Researcher: A tryptophan sits just ahead of the two active-site cysteines of our target, thioredoxin.

The target sequence is: MGKYIDLNKNNIKENIQEGVVLVDFWAPWCGPCRMLAPAIDQLAEEFENKAKICKVNTEEEPDLTSEYQVRSIPTILFFKNGEIVDQMIGATTKAKLEEKLNSLL

The starting minibinder, 89 residues long, is: SRERRIESYPEFMAGLIRAGDATVDELVEQGMKMRADLGEFYPDVTIEEFRRRLLKRLEEIEDPEARREALRRAEEFLKELDKELKRKQ

Structure prediction before any mutation:
């Protein structure tokens, strides 16, 4: 079963440099982040071997959060071959995330 | 801050409503999850307070046509959410 990858400062570069990668910036205290979490879990399973689904806990990784200019959560960054190609800030749905991922494959 | 955390709930629902591609059933599904989470972490925040914050946020939309549509969708969502909450009592 596909699972999302927890990113930190030591592994983020190796995980975003190739292919399509979705990175969810979240925090435990963030209600909307908790509401989005099941969608992220489902996408990780559905896109196994197609796209990499990752999460950054902004409470544990403030420097990464700042580096990628994430000013509010949840924020979803989409990478293709190491470059940020899109983002979704705040409210989104599994359908919108899925559509974006498919468009980048 | 506590106020910003509480505001994130109506902000999330407002975003879904404004996006326009969710059905009423999908909005209600998300609203039920939002209500449960809000009640667990901020039990003193009533559904009426949530409603007030949501509508205030949508009333600030600058484009009159977008504002009108968002408010129409919000009213339908809140009506159906209220019905679903009462069914579960």
């Amino acid at each position: 079963m596909g699972k999302y990858i927890d990113l930190n400062k030591n592994n983020i570069k190796e995980n975003i440099q190739e292919g399509v990668v979705l990175v969810d910036f979240w925090a435990p205290w963030c209600g909307p982040c908790r509401m989005l979490a099941p969608a992220i879990d489902q996408l990780a399973e559905e896109f196994e071997n197609k796209a990499k689904i990752c999460k950054v806990n902004t409470e544990e990784e403030p420097d990464l959060t700042s580096e990628y200019q994430v000013r509010s959560i949840p924020t979803i960054l989409f990478f293709k071959n190491g470059e940020i190609v899109d983002q979704m800030i705040g409210a989104t749905t599994k359908a919108k995330l899925e559509e974006k991922l498919n468009s980048l494959l | 801050s506590r106020e910003r955390r509480i505001e994130s709930y109506p902000e999330f629902m407002a975003g879904l409503i404004r996006a326009g591609d969710a059905t009423v059933d999908e909005l209600v599904e998300q609203g039920m999850k939002m209500r449960a989470d809000l009640g667990e972490f901020y039990p003193d925040v009533t559904i009426e307070e949530f409603r007030r914050r949501l509508l205030k946020r949508l009333e600030e939309i600058e484009d009159p046509e977008a504002r009108r549509e968002a408010l129409r969708r919000a009213e339908e969502f809140l009506k159906e959410l209220d019905k679903e909450l009462k069914r579960k009592q």

Modeller: All structures and binding outcomes here are predicted, not measured. Each trial edits the binder and is compared with the parent sequence, the best design so far.

Researcher: What does Phe12Ile do in helix 1?

Modeller: The starting binder has no reliable placement, so its contacts are unknown. This edit ranks lower. The placement stays uncertain, leaving no structural explanation.

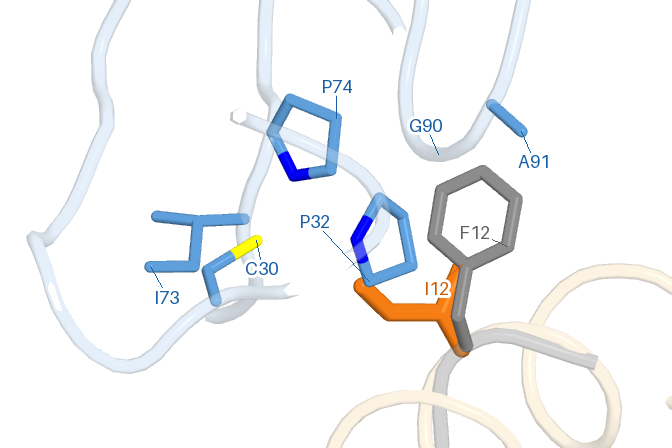
Phe12Ile, with the old binder overlaid on the new pose, shows the old side chain in gray, the new in orange and target residues including Pro32 and Ala91 in blue. The close-ups each come from a single predicted structure, whose polar contacts are dashed; only those that persist from model to model count as bonds in the text.

Researcher: And Leu16Glu, in the same helix?

Modeller: Computed binding goes down. A charge replaces a hydrophobic side chain, but there is no dependable pose to interpret.

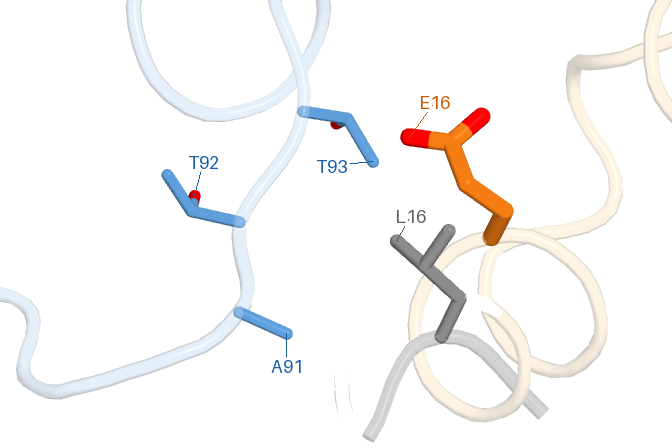
Leu16Glu beside target Ala91, Thr92 and Thr93.

Researcher: What about Phe12Met/Met34Arg, spanning helices 1 and 2?

Modeller: The pair is inferior by the score, and its contacts remain unresolved.

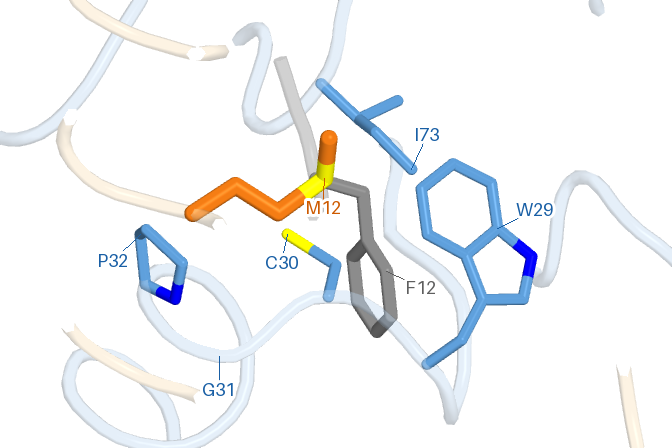
Phe12Met, overlaid on the new pose, near target Trp29, Pro32 and Ile73.

Researcher: Ser8Thr/Asp21Val changes helix 1 and the following loop. How does it fare?

Modeller: It ranks lower, again without a trustworthy pose to say why.

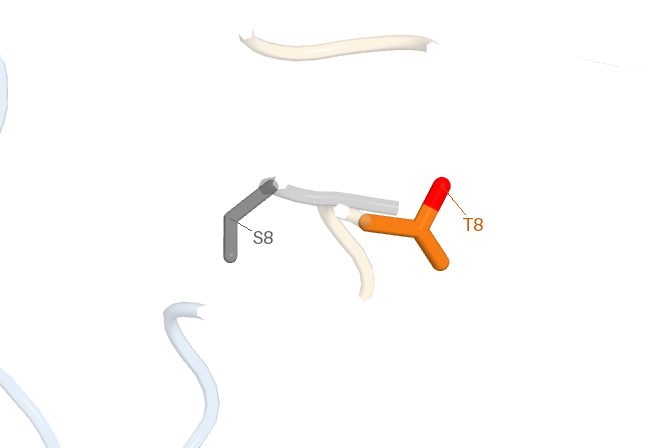
Ser8Thr, overlaid on the new pose, with no target residue close enough to draw.

Researcher: And Gly15Thr/Phe41His, in helices 1 and 2?

Modeller: Computed binding is about level, so the parent sequence stays. Thr15 rests against target Ala91, and His41 touches and hydrogen-bonds to target Arg34, but these contacts bring no clear gain.

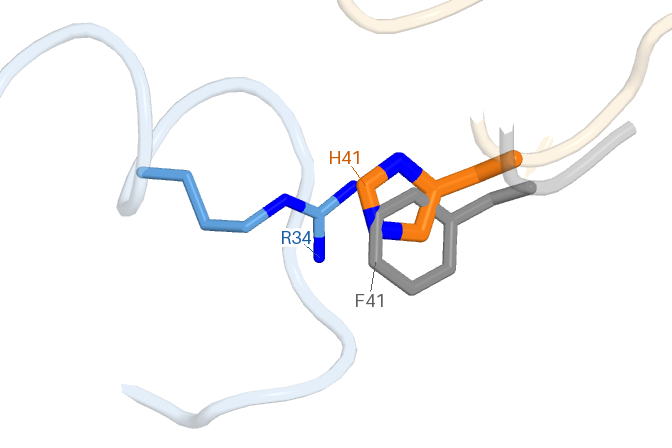
Phe41His beside target Arg34.

Researcher: What happens with Ser8Ile/Asp21Gln?

Modeller: Predicted binding goes down. The binder cannot be placed with confidence, so the cause is unclear.

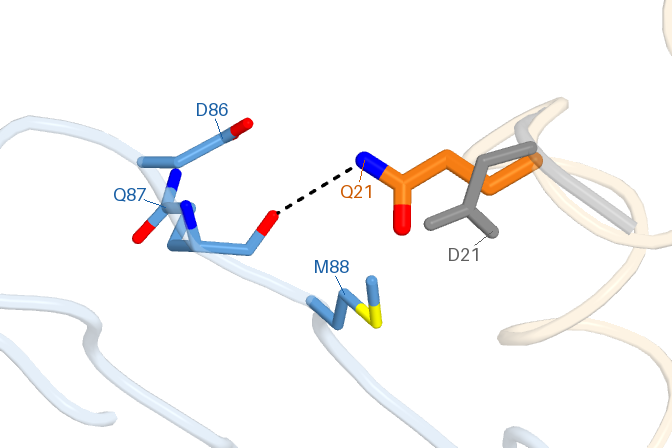
Asp21Gln, overlaid on the new pose, near target Asp86, Gln87 and Met88.

Researcher: Gln30Ile/Lys33Leu replaces two polar residues in helix 2. What follows?

Modeller: It ranks far higher and becomes the parent sequence. Ile30 lies against target Thr93, while Leu33 grazes target Met35. A more hydrophobic helix face probably helps the binder settle, though neither edit can be credited alone.

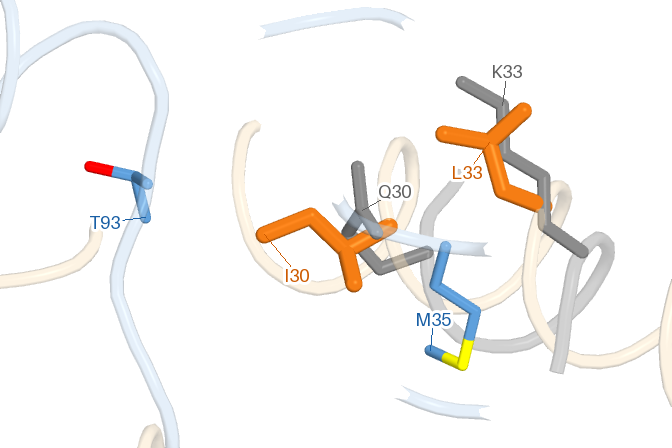
Gln30Ile/Lys33Leu with target Met35 and Thr93.

Researcher: From there, what about Arg5Glu/Val24Ile?

Modeller: Arg5 in helix 1 leans on target Trp29, while Val24 in helix 2 has no consistent target contact. Computed binding goes down sharply, and the pose becomes uncertain. Arginine can interact favorably with an aromatic face, which glutamate may fail to replace, but the other edit could also contribute.

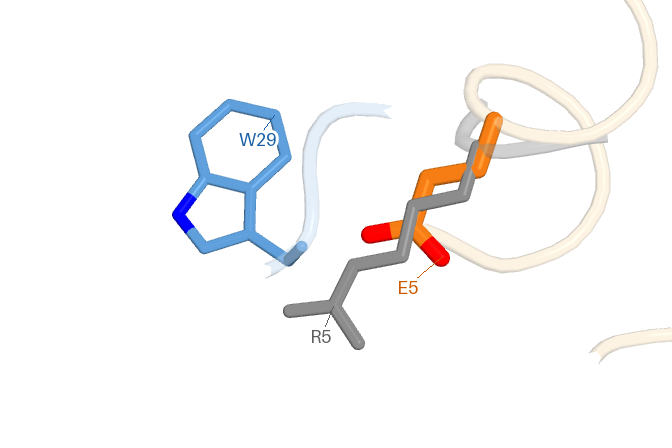
Arg5Glu beside target Trp29.

Researcher: And Tyr9Trp/Leu16Asn, both in helix 1?

Modeller: Tyr9 touches target Gly31 and Met35 and hydrogen-bonds to Arg34; Leu16 covers target Ala91 and Thr92. The variant is far inferior by the score. Trp9 adds target Pro32 but loses the hydrogen bond, while Asn16 meets target Gly90 and bonds to the Ala91 backbone. The binder shifts, gaining a salt bridge from its Arg4 to target Glu59 but bringing its Arg5 near target Arg34. That repulsion and lost hydrophobic packing may outweigh the gains.

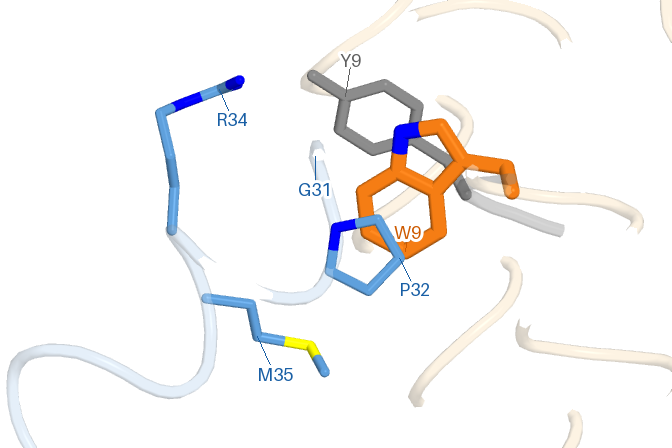
Tyr9Trp among target Gly31, Pro32, Arg34 and Met35.

Researcher: How does Phe12Met/Met34Glu compare?

Modeller: Phe12 nestles among target Pro32, Met35, Gly90 and Ala91, and binder Met34 also meets target Met35. This pair ranks far lower, with no reliable pose. Losing the ring and putting a charge beside a nonpolar patch are both plausible causes.

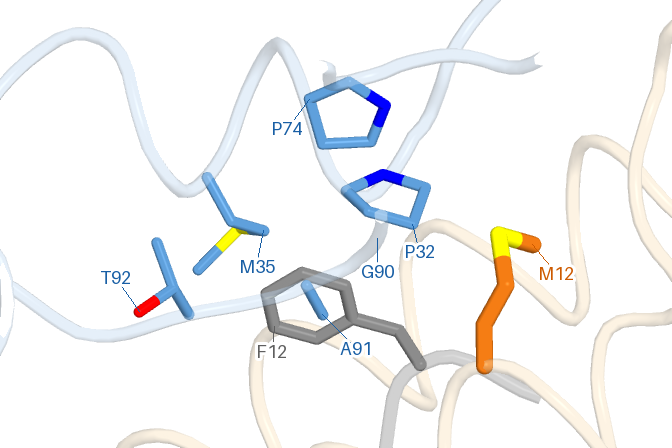
Phe12Met with target residues including Pro32, Met35 and Ala91.

Researcher: What of Phe12Trp/Phe41His, which keeps rings at both positions?

Modeller: Phe12 occupies that same patch, and Phe41 lies along target Arg34. Predicted binding drops steeply. Trp12 keeps target Pro32, Met35 and Ala91 but loses Gly90, and His41 adds a hydrogen bond to target Arg34. The contacts hardly explain so large a loss.

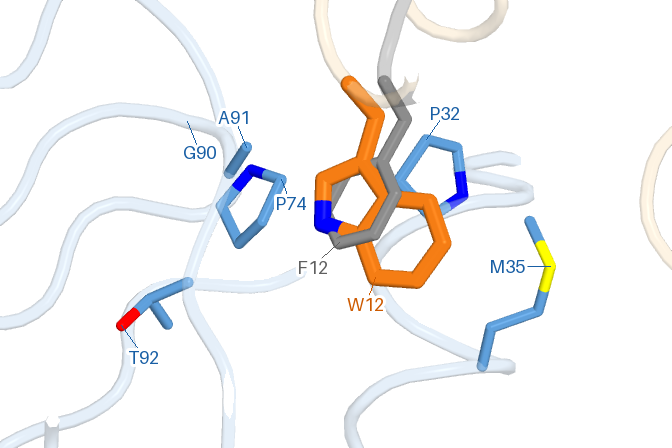
Phe12Trp near target Pro32, Met35, Gly90 and Ala91.

Researcher: And Leu33Ile alone?

Modeller: Leu33 only brushes target Met35. The edit is superior by the score and joins the parent sequence. Ile33 now sits firmly against that methionine, suggesting that branching nearer the backbone fits better at the same side-chain size.

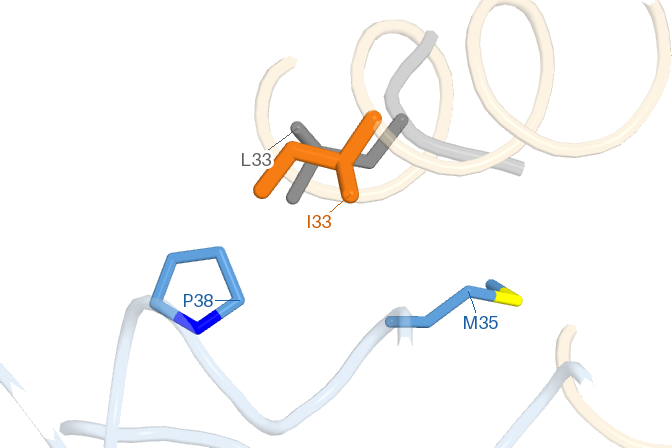
Leu33Ile beside target Met35 and Pro38.

Researcher: What does Phe12Ser/Phe41Gln do?

Modeller: Phe12 now touches target Pro32, Met35, Leu36 and Ala91, and Phe41 still meets target Arg34. The result ranks far lower. Ser12 keeps target Pro32 and hydrogen-bonds to the Ala91 backbone, while Gln41 scarcely reaches target Arg34. The pose moves, breaking the salt bridge between binder Asp21 and target Lys96. These polar side chains probably cannot replace the rings' broad packing.

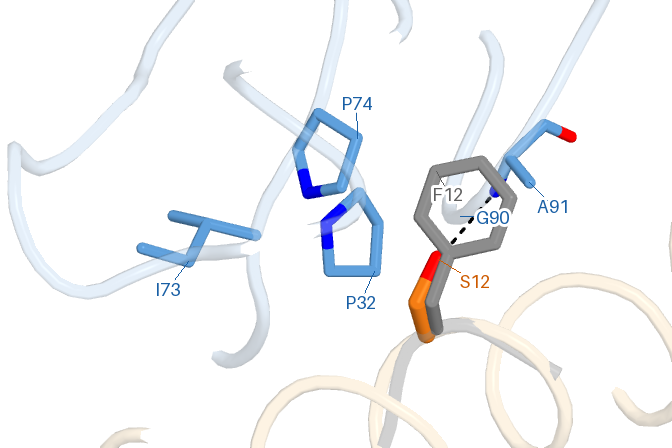
Phe12Ser, overlaid on the new pose, near target Pro32, Gly90 and Ala91.

Researcher: And Ala22Val/Phe41Tyr?

Modeller: Ala22, in the loop, skims target Thr93, while Phe41 rests on target Arg34. Computed binding goes up, and both edits carry forward. Val22 makes fuller contact with the threonine and Tyr41 stays on the arginine, though binder Asp21 loses some packing against target Lys96. Valine's extra bulk may help, but its effect is not isolated.

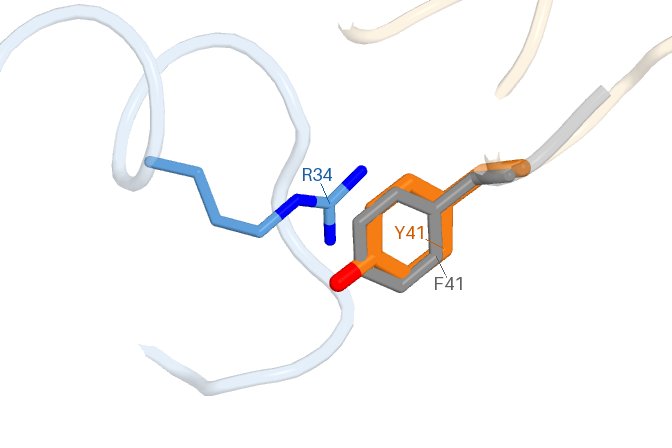
Phe41Tyr beside target Arg34.

Researcher: How about Ile33Leu/Tyr41Arg?

Modeller: Ile33 sits against target Met35, and Tyr41 against target Arg34. By the score, the pair is far inferior. Leu33 makes only glancing contact, Arg41 puts positive charge beside the target arginine, and binder Phe12 loses target Leu36. Repulsion likely compounds the looser fit.

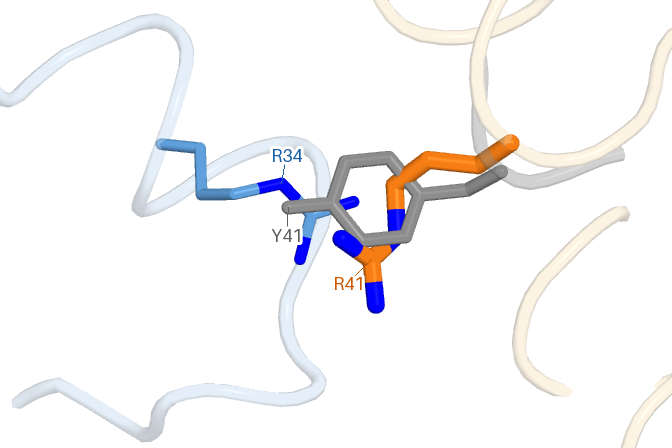
Tyr41Arg beside target Arg34.

Researcher: And Ile33Glu/Tyr41Phe?

Modeller: Starting from those same contacts, computed binding falls a long way. Phe41 retains target Arg34, but Glu33 hardly reaches target Met35, and binder Tyr9, Phe12 and Val22 all lose some packing. Glutamate beside methionine is the likelier cause, since earlier parent sequences carry Phe41.

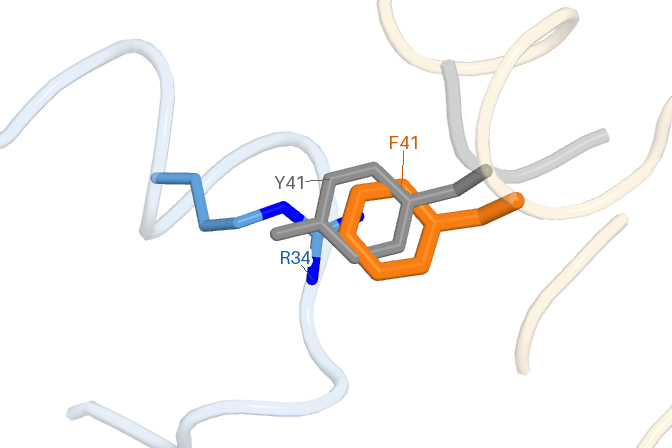
Tyr41Phe beside target Arg34.

Researcher: What comes of Phe12Trp/Phe50Leu?

Modeller: Phe12 contacts target Pro32, Met35, Leu36 and Ala91; Phe50, in helix 3, makes no lasting target contact. The variant ranks far lower. Trp12 trades target Leu36 for Gly90, and Leu50 stays off the interface. The larger ring may fit poorly, or Leu50 may disturb the binder's own fold.

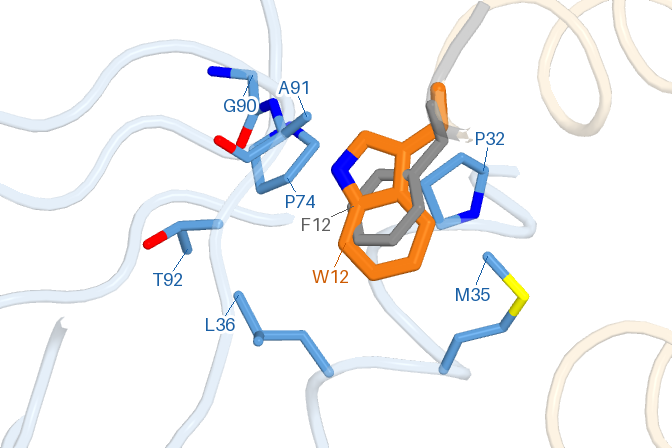
Phe12Trp with target residues including Pro32, Met35, Leu36 and Gly90.

Researcher: Which design is best overall?

Modeller: The one carrying Ala22Val/Gln30Ile/Lys33Ile/Phe41Tyr. It ranks far higher than the start, with a confidently predicted interface.

Its sequence is: SRERRIESYPEFMAGLIRAGDVTVDELVEIGMIMRADLGEYYPDVTIEEFRRRLLKRLEEIEDPEARREALRRAEEFLKELDKELKRKQ

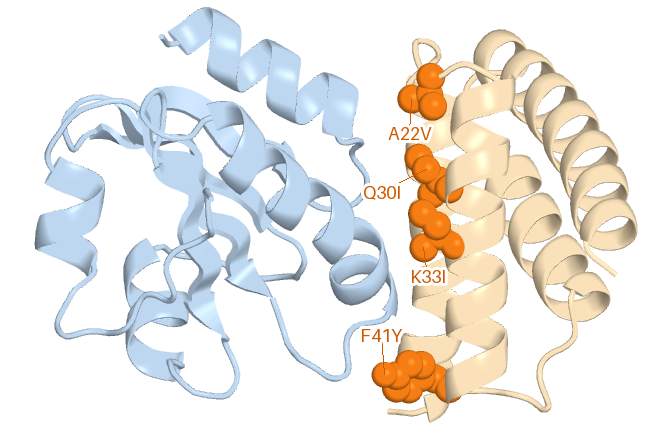
The final complex, with the target pale blue, the binder pale orange and side chains that differ from the start as orange spheres.

Researcher: So what does this target want from a binder?

Modeller: The predictions favor well-fitted hydrophobic contact around target Pro32, Met35 and Leu36. Binder Phe12 spans that patch, with Ser8 at the proline and Ile33 and Met34 at the methionine. Isoleucine over leucine at binder position 33 is the cleanest lesson, as most other evidence comes from paired edits. Along target Ala91 to Thr93, the favored side chains are aliphatic: binder Leu16, Val22 and Ile30.

Around these patches, target Arg34 takes a hydrogen bond from binder Tyr9, a salt bridge from Asp37 and aromatic packing from Tyr41. Binder Arg5 covers target Trp29, and binder Asp21 pairs with target Lys96.

The predictions disfavor designs that replace binder Phe12, put polar or charged side chains at binder positions 16, 33 or 34, or bring positive charge near target Arg34. An added hydrogen bond does not appear to make up for lost packing.